Designing a helical minibinder against RhuM

The site on the bacterial protein RhuM posed a problem of mixed chemistry. Its helices exposed leucine, valine and phenylalanine side chains among acidic and basic ones, so a binder had to cover an oily surface without stranding the charges around it. All structures and outcomes here were computed, with effects on binding inferred from how the predicted complexes scored, and nothing was measured.

The target sequence, possibly a single domain of the protein, was: MTTRDIIKVEGKTFSVTGNNVWMTAGETAEIFNTTATAVNTAVKGVLRSGLLKERETMRTDRVDAIISIDVYSLEMIVAVSFRIDTCYTALFRKWLLARLTDRPTGGGISYIFSLGRNNFCSA

The starting binder, 76 residues long, was: SDERRFERIKRIMDVFIEALIERAERKVGRPGRRRERRILLFLLRILRRAKNRRAFRPIAVRLYRVIDRVDRLIAQ

Here is the predicted structure of the unmutated complex.
Amino acid sequence: MTTRDIIKVEGKTFSVTGNNVWMTAGETAEIFNTTATAVNTAVKGVLRSGLLKERETMRTDRVDAIISIDVYSLEMIVAVSFRIDTCYTALFRKWLLARLTDRPTGGGISYIFSLGRNNFCSA
Amino acid sequence: SDERRFERIKRIMDVFIEALIERAERKVGRPGRRRERRILLFLLRILRRAKNRRAFRPIAVRLYRVIDRVDRLIAQ
């Protein structure tokens, strides 16, 4: 059994349970409001560009004795977010950037929520 | 450990900035408004210079607004 953390979105709020993020194409598609096919296509584009290497960013996890799943690292999920244009990929990048730069949500909340209050994001 | 976590954050930030630059370069190369293109080129020069520095995370924190503005320009 392999443990992993998953990023989730509820409404327009992203959250994660830990620092060991590995997600399937389906889980990634869910938070980006797209399809697993679009995510897989974006992954292939990232690998073709040479930005990331497959062996460092993809892992096969066994679910049981017969079934295995492919999961992608946070690096790949980030790169994919720049290849899929939805309001959720933009929100994801804002959330992640704030988290990575250790910005306080109090002083930066109105700045981040100004982006999240973009009237063009209908979902 | 703290060293492993710091290297992980740095790697994620490196990937974020490289992917942002790559996407922004595709936008700059398309026909479009001259003013927006010039702004994007200026911001990209800042990000490229910052990315080449060894202590990237403190620099990325200082450049949060530049990173955010580039991301807004490449989105919609």
């Amino acid at each position: 059994m392999t443990t992993r953390d998953i990023i989730k979105v509820e409404g327009k709020t992203f959250s994660v349970t830990g620092n060991n993020v590995w997600m399937t194409a389906g889980e990634t598609a869910e938070i980006f409001n797209t399809t697993a096919t679009a995510v897989n296509t974006a992954v292939k584009g990232v690998l073709r560009s040479g930005l990331l290497k497959e062996r460092e960013t993809m892992r096969t996890d066994r679910v049981d004795a017969i079934i295995s799943i492919d999961v992608y690292s946070l690096e790949m999920i980030v790169a994919v977010s720049f290849r899929i244009d939805t309001c959720y990929t933009a929100l994801f990048r804002k959330w992640l950037l704030a988290r990575l730069t250790d910005r306080p949500t109090g002083g930066g909340i109105s700045y981040i929520f100004s982006l999240g209050r973009n009237n063009f994001c209908s979902a | 450990s703290d060293e492993r976590r710091f290297e992980r954050i740095k790697r994620i930030m490196d990937v974020f900035i490289e992917a942002l630059i790559e996407r922004a370069e595709r936008k700059v190369g398309r026909p479009g408004r001259r003013r927006e293109r010039r702004i994007l080129l200026f911001l990209l020069r800042i990000l490229r210079r910052a990315k080449n520095r060894r202590a990237f995370r403190p620099i990325a924190v200082r450049l949060y607004r530049v990173i955010d503005r580039v991301d807004r320009l490449i989105a919609q």

The binder met the target through its first and third helices. Each candidate was made from the best design so far, called the reference, and compared with it. Every change was in the binder.

The first candidate combined F16->I and A19->M in helix 1. F16 had lain against the target's V78, F82, R93 and L97, and A19 against its F82. The pair was predicted to be tolerated, and the reference stayed. I16 touched target F82 and L96, while M19 reached L51, A79, F82 and R83. The longer methionine may have made up for the lost ring.

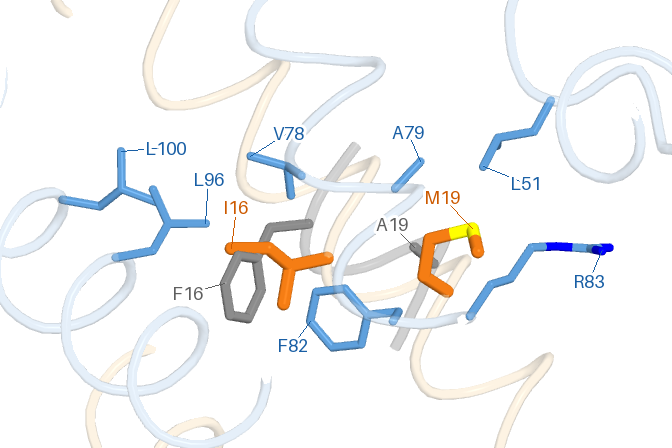
F16->I and A19->M near target L51, V78, F82 and L96, with old side chains in gray, new ones in orange and target residues in blue. Throughout, dashed lines are the polar contacts of just the one model drawn; some don't hold up in repeat predictions, and the text doesn't count them.

I12->A shortened a helix 1 side chain that had rested on target L74, E75 and L100. The result was a large predicted loss. Alanine kept only L100, the binder shifted, and the salt bridges from its R8 to target E75 and its R11 to target E56 disappeared. Isoleucine's bulk probably seated this end of the helix and so aligned the neighboring charges.

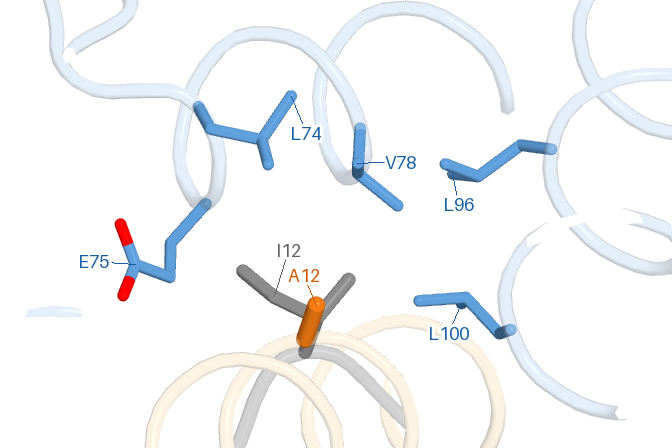
I12->A beside target L74, E75 and L100.

F16->D came with Y64->Q. F16 had covered the patch around target V78 and F82, and Y64, in helix 3, had touched target L97 and R103. This candidate was far inferior by the score. The binder took a different pose, with neither new residue in steady contact. Burying a carboxylate among hydrophobic groups is costly, which could explain the result, although the loss of the tyrosine may also have mattered.

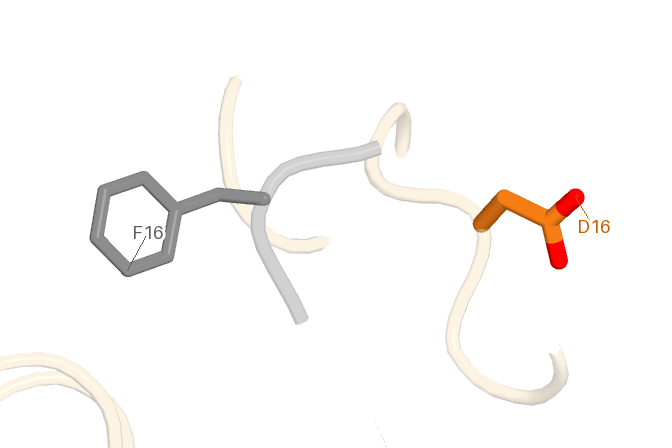
F16->D, with the old binder laid onto the new pose and no target residue close enough to draw.

E22->D shortened a helix 1 acid that had only grazed target S49, L51 and R83. The score was essentially unchanged. D22 formed a salt bridge with target R83, but the binder shifted and lost bridges to target E56 and D85. Gains and losses apparently balanced, and the change was not kept.

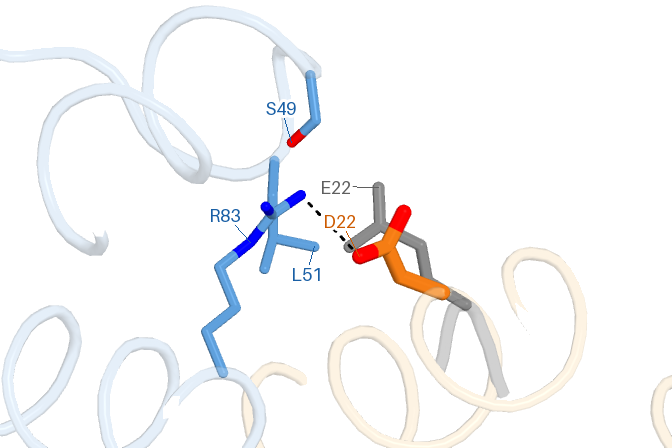
E22->D near target S49, L51 and R83.

V15->I and L20->M were tried together in helix 1, where V15 had touched target L52 and E75, and L20 target F82. Neither a gain nor a loss was predicted. I15 added target V78 and A79 and M20 stayed on F82, but in the shifted pose the binder's M13 and Y64 left target L97. These similar hydrophobic side chains seemed to redistribute the packing without improving it.

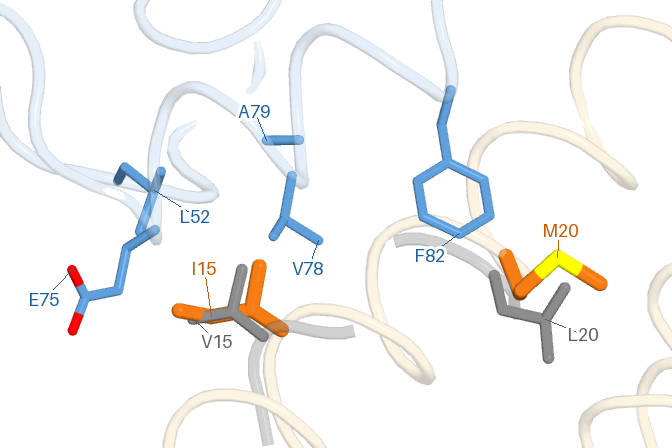
V15->I and L20->M with target L52, E75, V78, A79 and F82.

R5->D and R23->Y replaced two arginines of helix 1. R5 had brushed target N19, while R23 had leaned on target F82 and paired with D85. A predicted gain followed, and this candidate became the reference, carrying both changes forward. D5 made no steady contact. Y23 packed on target F82, the binder's K27 took over the bridge to D85, and its R26 hydrogen bonded to the F82 backbone. An aromatic partner plausibly suited F82, but the binder had also become less positive, and neither change could be credited alone.

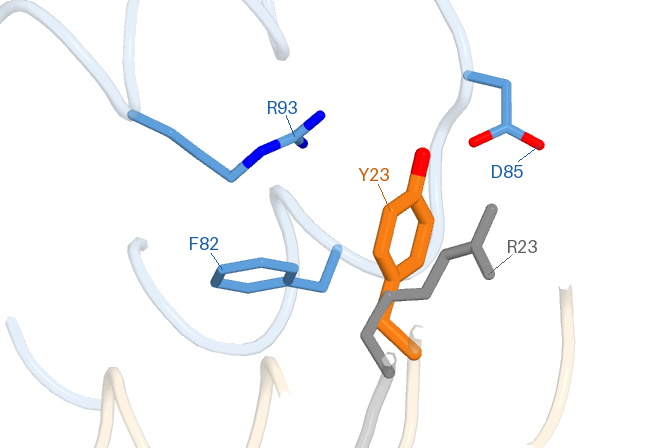
R23->Y beside target F82, D85 and R93.

F16->W enlarged the ring that, in the new reference, sat among target V78, F82, R93, L96 and L97. It was predicted to be damaging. Tryptophan kept all those neighbors and added a hydrogen bond to the backbone of target R93, so the contacts did not explain the loss. The larger ring may have fitted with some strain.

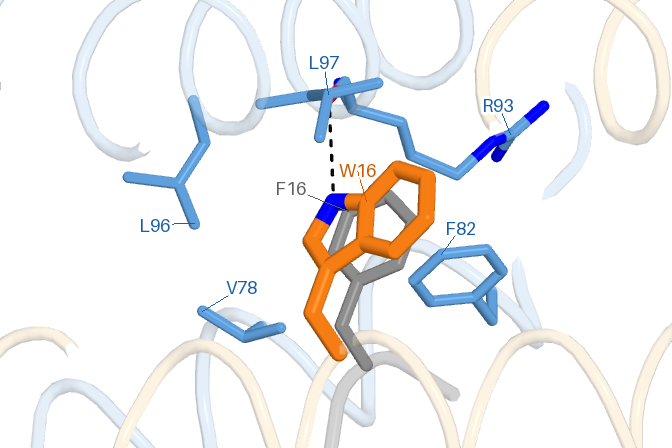
F16->W among target V78, F82, R93, L96 and L97.

V15->P altered the helix 1 residue lying on target L52 and E75. The predicted loss was large, and the complex could no longer be modelled with confidence. Proline lacks the amide hydrogen needed within a helix, and it probably distorted the main binding segment.

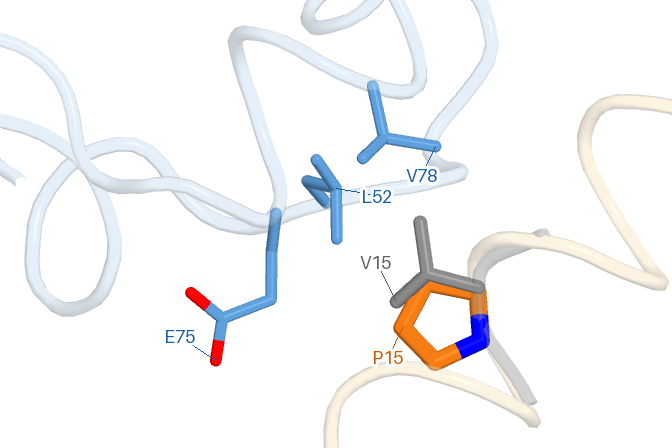
V15->P near target L52, E75 and V78.

E22->N removed the charge from the residue loosely bordering target S49, L51 and R83. The candidate was inferior by the score. Asparagine made only glancing contact with target L51. Since the similarly sized aspartate had been tolerated in the starting design, the negative charge near target R83 seemed to be what mattered.

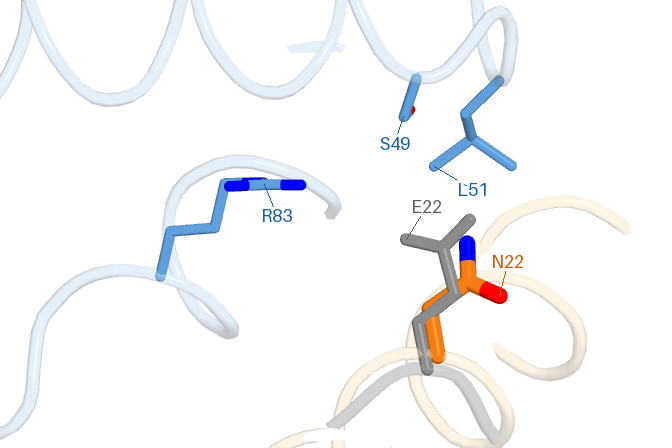
E22->N beside target S49, L51 and R83.

E22->Y put an aromatic ring in place of the same lightly engaged glutamate. This was predicted to be severely damaging. Tyrosine packed on target S49, but the binder's R26 lost its hydrogen bond to the backbone of target F82. Added bulk may have disturbed this edge of the interface, compounding the loss of charge.

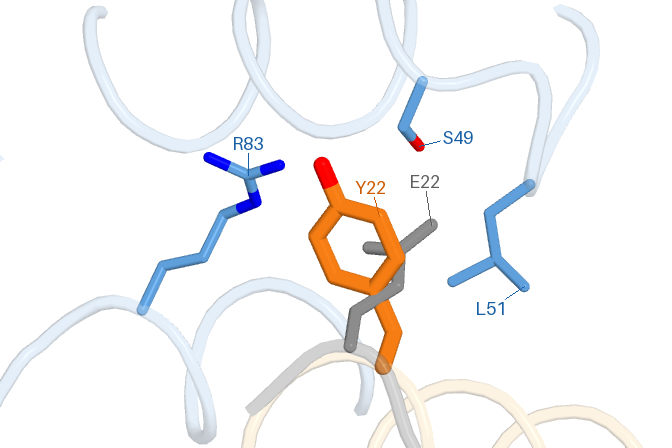
E22->Y with target S49, L51 and R83.

A19->N and L20->D made two helix 1 residues polar, both of which had packed on target F82. By the score, the pair was far inferior. The pose shifted, and although N19 stayed on F82, D20 lay against target F113 and L115, hydrogen bonding to the latter's backbone. The binder's Y23 also left F82. Polar groups were probably poor cover for that ring, though the individual effects were not separated.

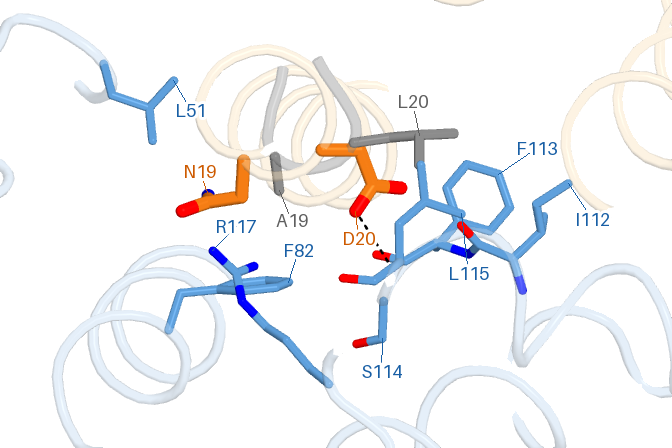
A19->N and L20->D near target L51, F82, F113 and L115, with the old binder laid onto the new pose.

V61->A trimmed a helix 3 residue that had barely reached target I112. It brought a predicted loss. Alanine had no steady target contact, but so small a difference at the interface did not clearly account for the result. The valine may have helped the binder's own packing.

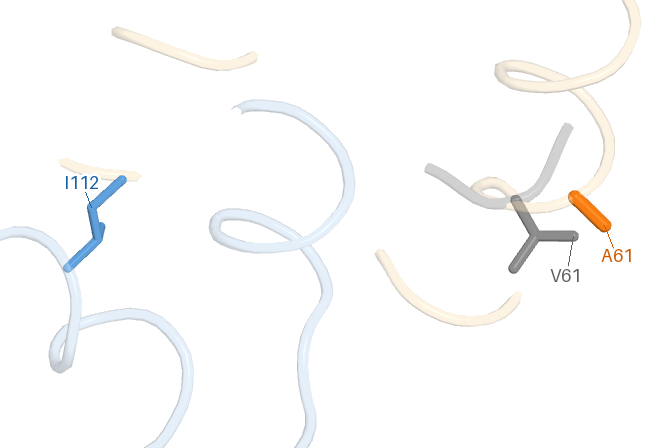
V61->A near target I112.

R57->W replaced a helix 3 arginine in light contact with target T101, I109 and Y111. The candidate proved inferior by the score. Tryptophan merely skimmed target F113, and as the pose shifted, the binder's A60 and L63 came off target T101 and L97. The bulky ring may have displaced helix 3 without finding a pocket of its own.

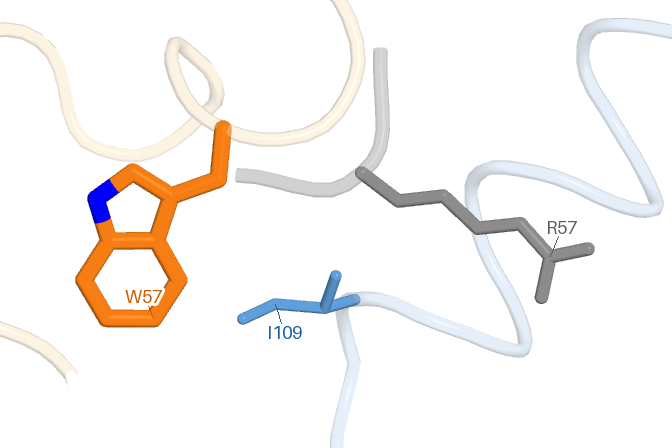
R57->W near target I109, with the old binder laid onto the new pose.

E22->T placed a small neutral residue where glutamate had bordered target S49, L51 and R83. It was predicted to be damaging. Threonine had no lasting target contact. Like asparagine and tyrosine it lacked the negative charge, which supported an electrostatic role for this position.

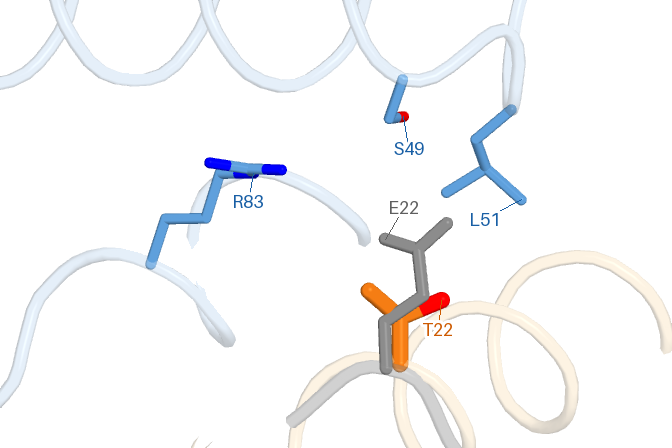
E22->T near target S49, L51 and R83.

R54->D reversed the charge of a helix 3 residue that had no steady contact with the target. The predicted gain was large, and this became the reference, with D54 joining D5 and Y23. Aspartate made no steady contact either, so direct interactions offered no explanation. It may have eased repulsion within the arginine-rich binder or with basic target residues such as R103. An acid near the start of a helix can also stabilize it.

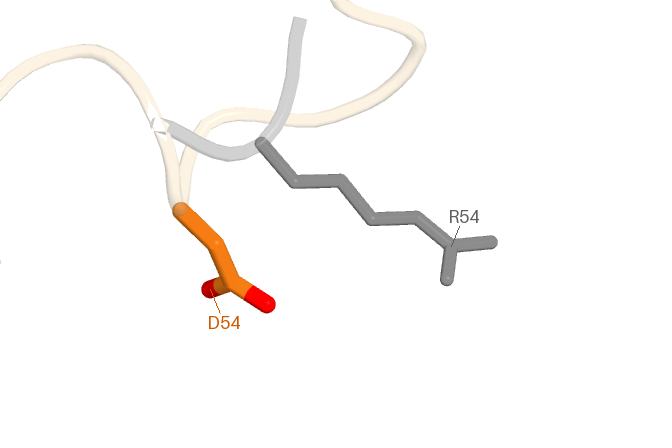
R54->D, with no target residue close enough to draw.

A19->H enlarged the small helix 1 residue facing target F82. The change was predicted to be tolerated but was not kept. Histidine touched target L51, L52, A79 and F82, while the binder's E18 lost its contact with L51. As with methionine earlier, there appeared to be room here, with no net reward for filling it.

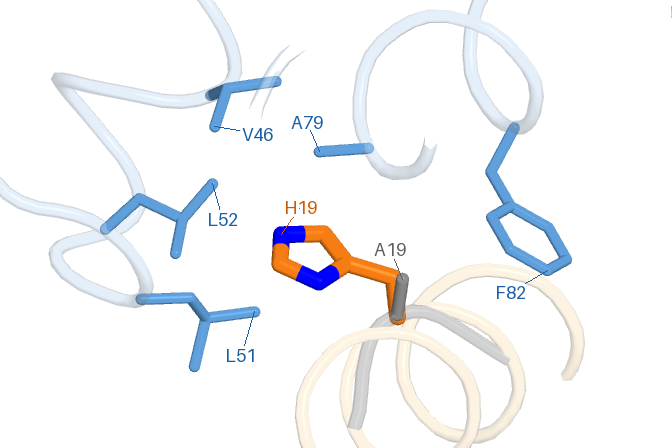
A19->H among target L51, L52, A79 and F82.

L20->Y and Y23->V moved the aromatic ring one turn along helix 1, where both old residues had rested on target F82. The pair was predicted to be highly damaging. Both replacements still touched F82, but the binder shifted, losing the salt bridges to target E75 from R8 and to D85 from K27, along with the backbone hydrogen bond from R26. The arrangement of shapes around F82 probably mattered more than simply having a ring nearby.

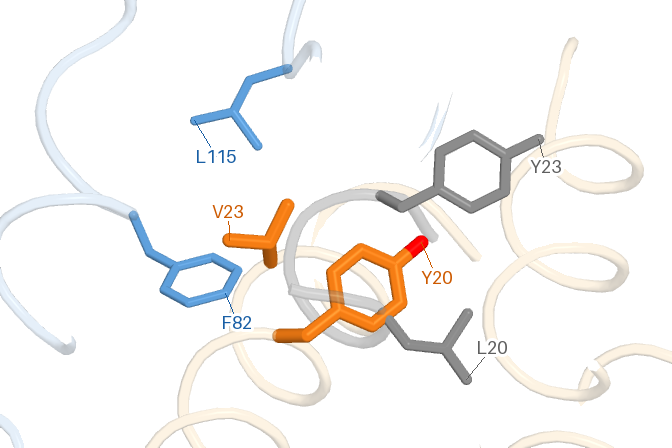
L20->Y and Y23->V near target F82 and L115, with the old binder laid onto the new pose.

R57->I changed the helix 3 arginine that now lay on target G108. The score hardly moved, and the reference was retained. Isoleucine packed on target T101 instead. The charge thus seemed dispensable, suggesting that tryptophan's earlier loss had come from its size or shape.

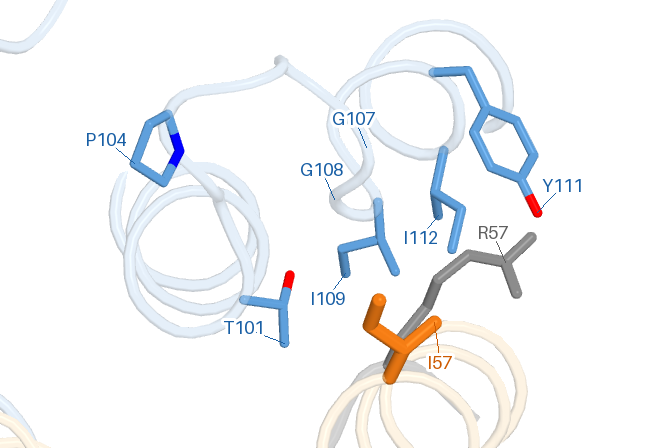
R57->I near target T101, G108 and I112.

R26->W replaced the helix 1 arginine that had hydrogen bonded to the backbone of target F82 and packed on R83, despite their like charges. A large predicted loss resulted. Tryptophan held no steady target contact. The long, flexible hydrogen bond donor was apparently worth more than any relief from repulsion.

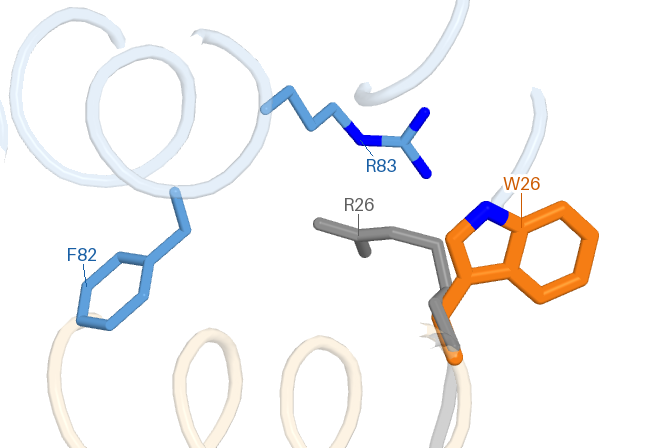
R26->W beside target F82 and R83.

The best design overall carried R5->D, R23->Y and R54->D. It was far superior to the start by the score, and its interface was predicted with confidence.

Its sequence was: SDERDFERIKRIMDVFIEALIEYAERKVGRPGRRRERRILLFLLRILRRAKNRDAFRPIAVRLYRVIDRVDRLIAQ

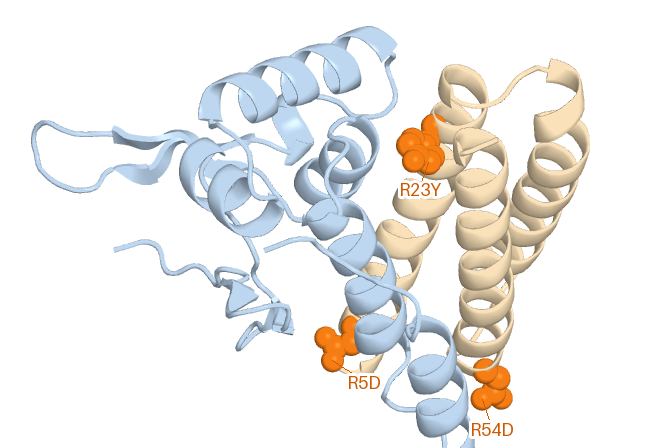
The final complex, with the target in pale blue, the binder in pale orange and side chains that differ from the start as orange spheres.

The predictions favored a hydrophobic stripe along binder helix 1, with a bulky aliphatic residue at 12 against target L74 and L100, valine or a similar residue at 15, and phenylalanine at 16 against target V78, F82 and L97. Binder A19, L20 and Y23 covered target F82, with some freedom of size at 19. At the rim, the preferred design paired binder R8 and R11 with target E75, K27 with target D85, and D68 with target K94, while helix 3 added packing through A60, L63 and Y64. The predictions also favored an acid at binder position 22, arginine at 26 to reach the target backbone, valine over alanine at 61, and aspartate at 54 despite its lack of contact. They disfavored proline within helix 1, a shortened side chain at 12, candidates that put acids into the hydrophobic stripe, tyrosine at 22, and tryptophan at 16, 26 or 57.